Shaping a minibinder against a NUDIX hydrolase

The surface covered by this binder spanned several strands of the target, the loops around them and a small stretch of helix. The target was a putative NUDIX family hydrolase from Rhodospirillales, and the binder was a 75-residue minibinder with three helices. Every structure and binding outcome here came from computation, with no experimental measurement behind it.

Target sequence: MTAPTLTLPVHAFPDQPRVGVGCIVWKGDRILLVRRGKPPGEGEWSLPGGSQELGETLADTAAREVLEETGIVARPTGVLTAVDSILRDPDGRIRFHFTIVNVEADWLSGEPVPGDDALEACWATAEEWRSLVAWPALLEVLDLARMRRTQV

Starting binder: SEELEEAFEELLEFLEDLAMNYQIDLFPKFDKFMEEFVPLAASDSPEDQQEAIEAIEEHKEEIEELMEEEREANQ

Computed backbone of the complex, before any changes:
């Protein structure tokens, strides 16, 4: 008899989806990006964002995370897109389930100052974010945001 | 073991941060990793449990390398 279940982490896995918010903050034709200062992905550029807390609207989460991570005060303007992020083990058990909602916002005030976990924060043009961001799925979100902003 | 459990929790936090921050699907690679990891982690053998910890570290390195390759491709 093996003792397989005693050697696996038995901490709670999600029993419900969680909501993450990625924040697309516009100032002119530039989007706010942050550079991660801690593993995993140290040095990688991404949108500011984080988990929705109990009692928050998506707009509340977006504004809070942007302020915490960058010092920027932003006014959320709407949802751009949502994606599913689901991790299963070989037995089909869910190890991770986020619905990630990308919320757009307009800059109101402040200059980017990196928060606790960031090396840098900056405003990036489309040319700059294509150079800075390594991940195709994030680039697709940024490109979608740019396309919709230029529509009349 | 406690060491194994801590290593696996750290890996899960690693994956959650990447999914949240980069809007990416890392999870096909996670499926392959778990096929190797689960039998080792379920074993009573200390050698297998140590190998499970090593598999976690190798998986983290594989993902870091993928991120570096993607960064270079997007120069």
């Amino acid at each position: 008899m093996t003792a397989p279940t005693l050697t696996l982490p038995v901490h709670a896995f999600p029993d419900q989806p969680r909501v993450g918010v990625g924040c697309i903050v516009w100032k002119g034709d530039r989007i706010l990006l942050v550079r991660r200062g801690k593993p995993p992905g140290e040095g990688e550029w991404s949108l500011p964002g984080g988990s929705q807390e109990l009692g928050e609207t998506l707009a509340d989460t977006a504004a809070r995370e942007v302020l915490e991570e960058t010092g920027i005060v932003a006014r959320p303007t709407g949802v751009l897109t949502a994606v599913d992020s689901i991790l299963r083990d070989p037995d089909g058990r869910i190890r991770f389930h986020f619905t990630i909602v990308n919320v757009e916002a307009d800059w109101l005030s402040g200059e980017p100052v990196p928060g606790d976990d960031a090396l840098e924060a900056c405003w990036a043009t489309a040319e700059e974010w294509r150079s800075l961001v390594a991940w195709p799925a994030l680039l697709e979100v940024l490109d979608l945001a740019r396309m919709r902003r230029t529509q009349v | 073991s406690e060491e194994l459990e801590e290593a696996f929790e750290e890996l899960l936090e690693f994956l959650e941060d990447l999914a949240m921050n980069y809007q990416i699907d890392l999870f096909p690679k996670f499926d392959k990793f778990m096929e190797e990891f689960v039998p080792l982690a379920a074993s009573d053998s200390p050698e297998d449990q140590q190998e499970a910890i090593e598999a976690i570290e190798e998986h983290k390195e594989e993902i870091e390398e993928l991120m570096e390759e993607e960064r270079e491709a997007n120069q």

Each variant was made from, and compared with, the parent sequence, meaning the best design up to that point.

F30->Y, in the binder's second helix, came out far ahead in the prediction. Phenylalanine had rested against target L87 and R95. Tyrosine lay against target L87 and R88 and hydrogen bonded to D89, suggesting that its hydroxyl added a polar anchor to a useful ring. This variant became the parent sequence.

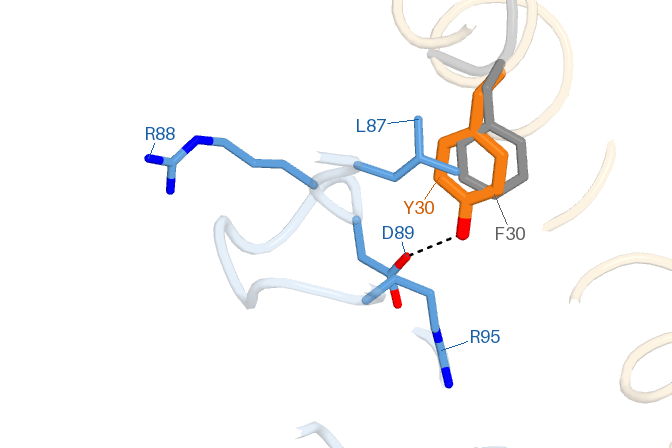
F30->Y near target L87, R88, D89 and R95, with the old side chain gray, the new one orange and target residues blue. Dashes in these pictures mark polar contacts in a single prediction; the text counts only contacts that most of the models share.

L18->H and M20->Y, both in the first helix, scored far below the parent sequence and were dropped. Binder L18 had touched target P40, while M20 had nestled against target G20, G50 and F98. The variant could not be placed reliably, so added polarity at 18 and crowding at 20 are only possible explanations.

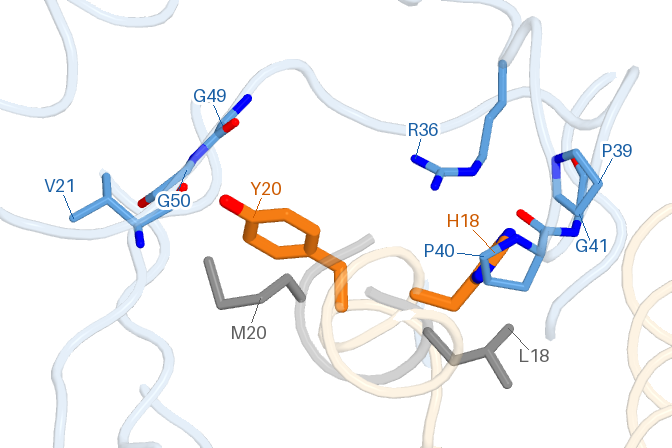
L18->H and M20->Y laid onto the earlier pose, near target V21, R36, P40 and G50.

E5->V in the first helix, together with Y30->I, was predicted to bind much more weakly. Binder position 5 only grazed the target with either residue. Isoleucine met target F13 and R95 in a shifted pose, without the bond to D89. Losing tyrosine was the likelier cause, though the mutations were not separated.

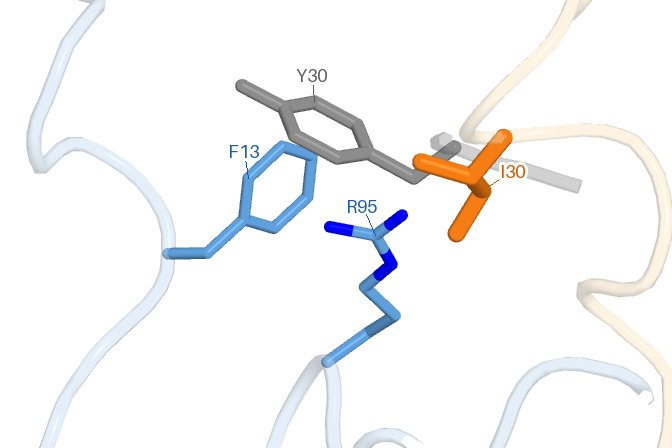
Y30->I near target F13 and R95, with the old binder laid onto the new pose.

Y30->K fell far behind in the prediction and gave no trustworthy pose. Lysine might seem a natural partner for target D89, but a flexible, charged chain probably could not replace a ring lying against target L87. The binder kept Y30.

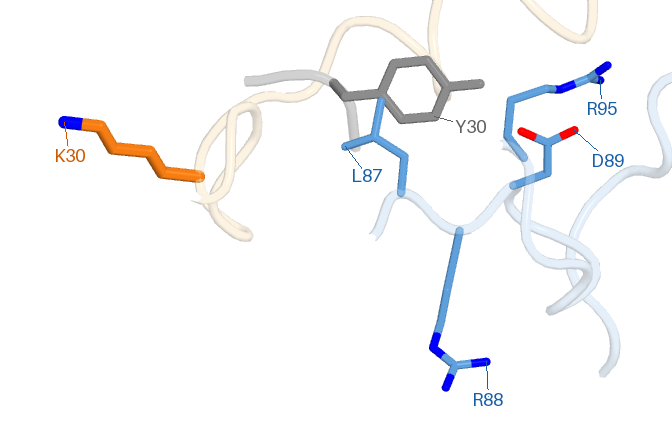
Y30->K laid onto the earlier pose, beside target L87, R88, D89 and R95.

D17->E, in the first helix, scored about level with the parent sequence and was not kept. Both acids formed a salt bridge with target R36 and touched P40, so the extra length apparently offered little.

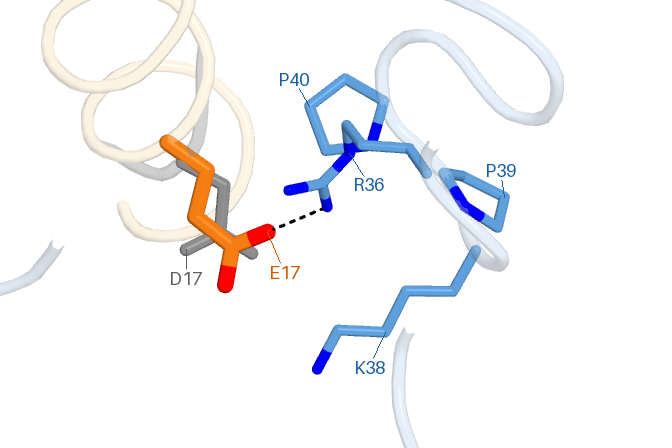
D17->E beside target R36, K38, P39 and P40.

E16->Q, one position earlier, left predicted binding essentially unchanged. Glutamine gave up the salt bridge to target R18 but stayed against F96 and F98, suggesting that the charge was dispensable. The parent sequence retained E16.

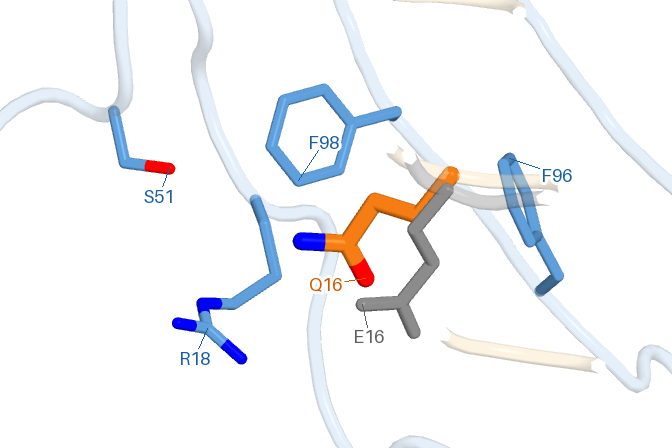
E16->Q among target R18, S51, F96 and F98.

L15->I in the first helix and E68->Q in the third were together predicted to destabilize the complex. Isoleucine kept leucine's contact with target F96 and added L87, while binder position 68 had no lasting contact in either form. The contacts did not explain the decline, and neither mutation was kept.

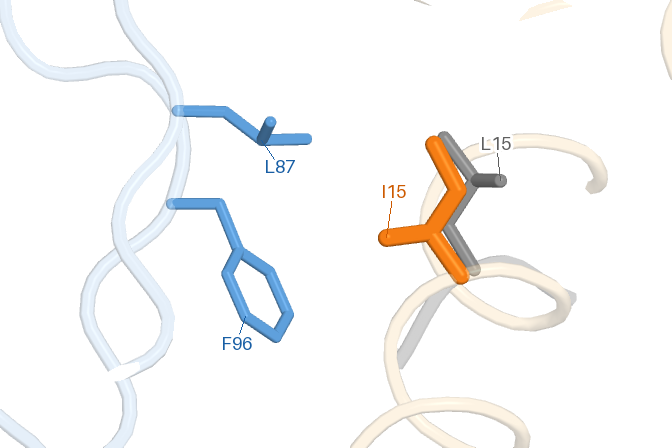
L15->I beside target L87 and F96.

Y22->F, in the loop after the first helix, and M67->W, in the third helix, scored above the parent sequence. Phenylalanine lost tyrosine's hydrogen bond to the backbone of target G41 but stayed among R36, E44, S46 and W135, and its own backbone bonded to W135. Tryptophan extended methionine's contacts with target G41 and W135 to P40, E44 and A134. Nearby, binder N21 gained a hydrogen bond to target R36 as binder D17 lost its salt bridge. Both mutations were carried forward.

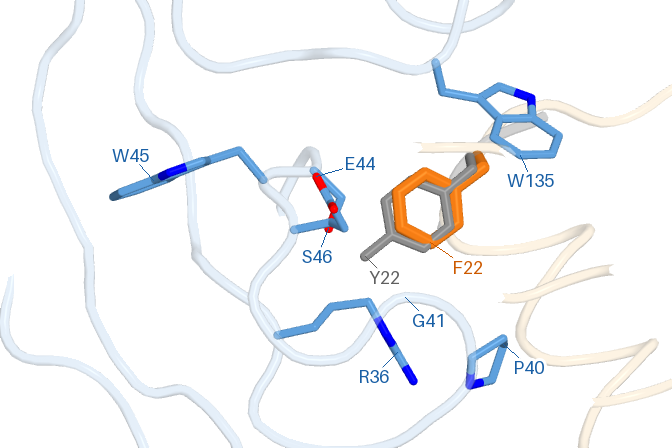
Y22->F among target R36, G41, E44, S46 and W135.

With L12->D, in the first helix, the binder was predicted to bind far more weakly. Leucine had leaned on target R95, and aspartate formed a salt bridge with it, while binder E9 lost a hydrogen bond to target H11. The new charge pair may not have repaid the cost of stripping water from aspartate and giving up nonpolar contact. Leucine stayed.

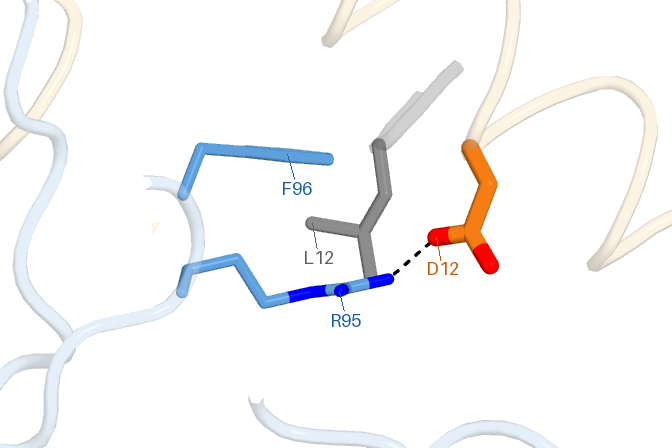
L12->D next to target R95 and F96.

M34->W, in the second helix, was predicted to destabilize the complex greatly and was discarded. Methionine had sat against target P90, whereas tryptophan met L87 and R95. The pose shifted, and binder E9 lost its hold on target H11. The bulky ring probably did not fit the original arrangement.

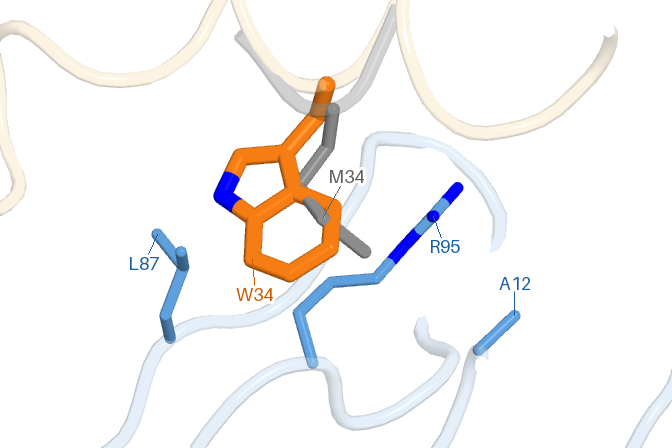
M34->W near target A12, L87 and R95, with the old binder laid onto the new pose.

M20->L made little difference to the prediction and was not adopted. Leucine kept the contact with target F98 but no longer reached G20 or G50, so methionine's longer reach appeared optional.

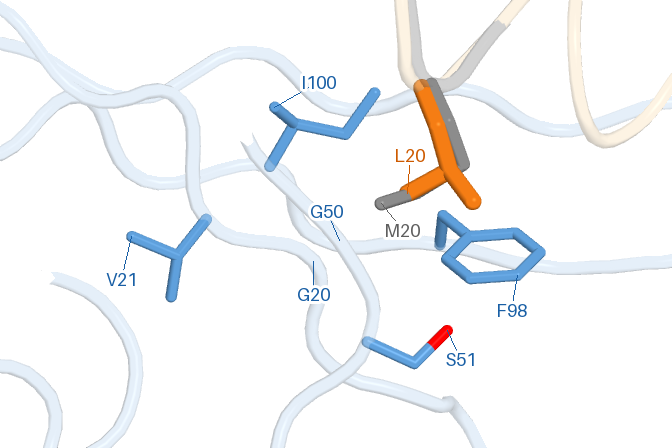
M20->L near target G20, G50, S51 and F98.

F27->Q, in the second helix, was predicted to bind more tightly. Phenylalanine had touched target I86, L87 and F96. Glutamine instead lay along target R88 and hydrogen bonded to its backbone. Pairing an amide with an available backbone group plausibly outweighed the lost hydrophobic contact, and Q27 joined the parent sequence.

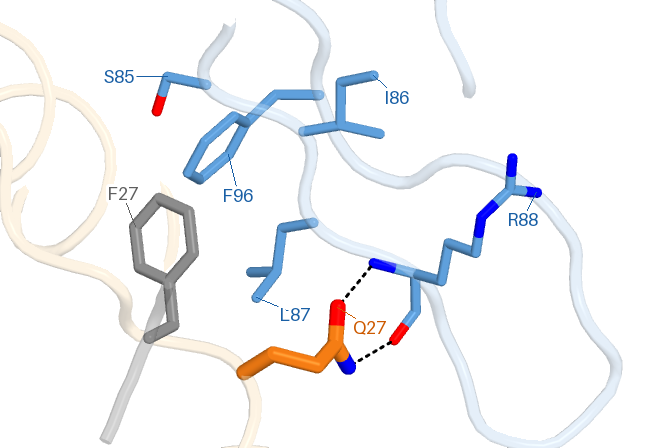
F27->Q beside target I86, L87, R88 and F96.

I24->Y in the binder's loop, paired with E64->I in the third helix, came out behind in the prediction. Position 24 touched target W135 either way. Binder E64 had contacted target P40 and hydrogen bonded to the backbone of G41, whereas isoleucine found no consistent partner. That loss may explain the result, although the tyrosine could have contributed. Both were dropped.

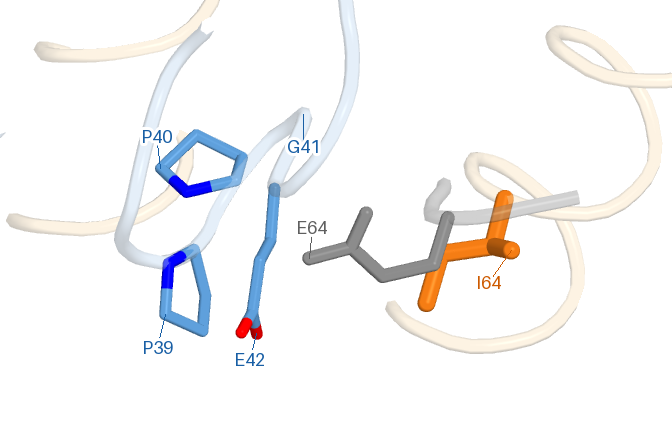
E64->I near target P39, P40, G41 and E42.

W67->M, a return to the starting residue, roughly tied with the parent sequence. Tryptophan had by then been touching target G41, E44 and A134. Methionine touched G41 and W135, and binder D17 regained its salt bridge to target R36. Tryptophan stayed, though it seemed unnecessary in this background.

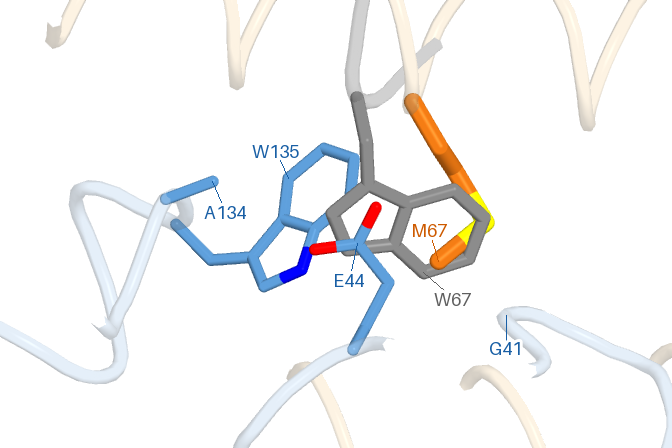
W67->M among target G41, E44, A134 and W135.

E13->D and A19->L in the first helix, with E70->Y in the third, were predicted to stabilize the complex. Binder position 13 made no persistent contact before or after. Where alanine had reached only target F96, leucine touched L87, F96 and F98, and its backbone hydrogen bonded to S85. Tyrosine lay against target W135 and P136, as glutamate had. Fuller hydrophobic packing is a reasonable explanation, but no mutation was tested alone. All three entered the parent sequence.

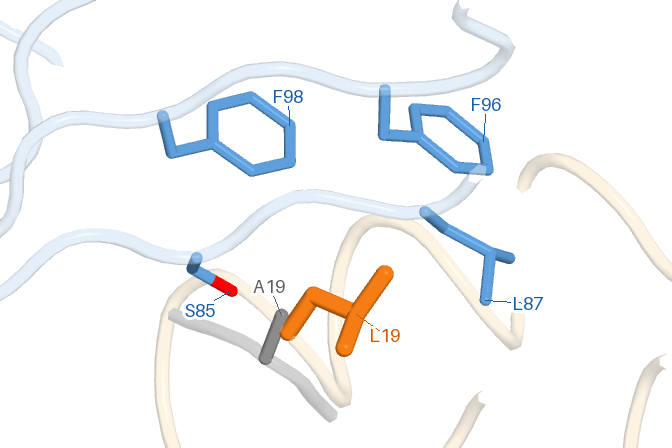
A19->L among target S85, L87, F96 and F98.

F22->G with Y70->I scored far below the parent sequence. Phenylalanine had pressed against target R36, S46 and W135, while glycine merely brushed S85, and binder Q23 lost its backbone hydrogen bond to target W135. Isoleucine still met target W135 and P136. An emptied site and a looser binder loop were the likelier causes, though a cost at position 70 could not be excluded. Neither mutation was kept.

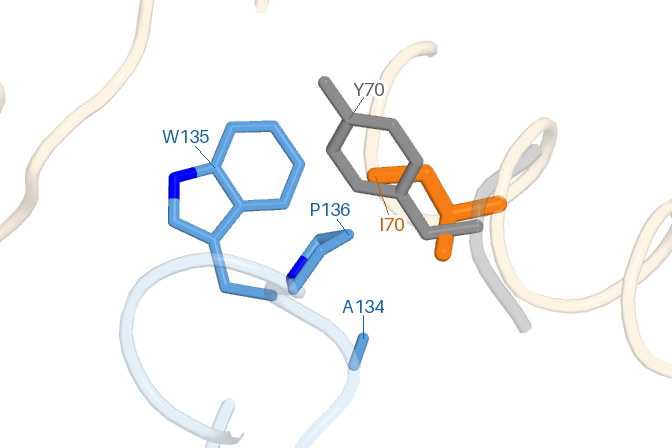
Y70->I beside target A134, W135 and P136.

The best design overall carried E13->D, A19->L, Y22->F, F27->Q, F30->Y, M67->W and E70->Y, and it came out far ahead of the starting binder in the prediction.

Final binder: SEELEEAFEELLDFLEDLLMNFQIDLQPKYDKFMEEFVPLAASDSPEDQQEAIEAIEEHKEEIEELWEEYREANQ

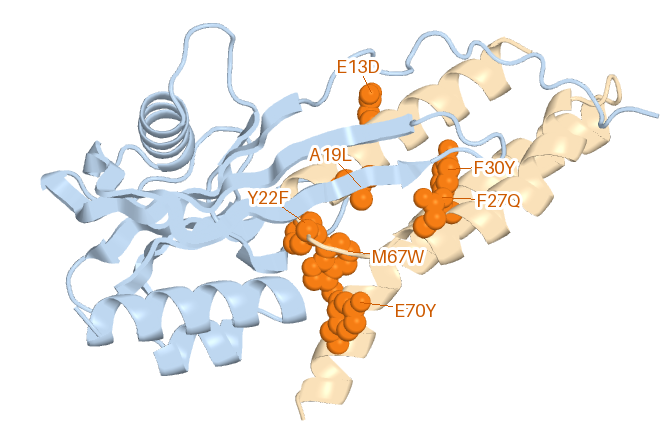
The final complex, with the target pale blue, the binder pale orange and side chains that differ from the start as orange spheres.

Against this target, the predictions favor hydrophobic packing edged with well-placed hydrogen bonds. The clearest preferences are in the binder's second helix: tyrosine at 30, covering target L87 and bonding to D89, and glutamine at 27, bonding to the backbone of target R88. In the first helix, they favor leucine at 12 and either methionine or leucine at 20, facing the target strand that holds R95, F96 and F98. With evidence only from combined mutations, they also favor binder leucine at 19, aromatic rings at 22 and 70 around target W135, and glutamate at 64 near target G41.

The predictions tolerate glutamate or glutamine at binder position 16, either acid at 17, and methionine or tryptophan at 67. They argue against aspartate at 12, tryptophan at 34 and giving up the ring at 30, as well as the pairings of histidine at 18 with tyrosine at 20 and glycine at 22 with isoleucine at 70.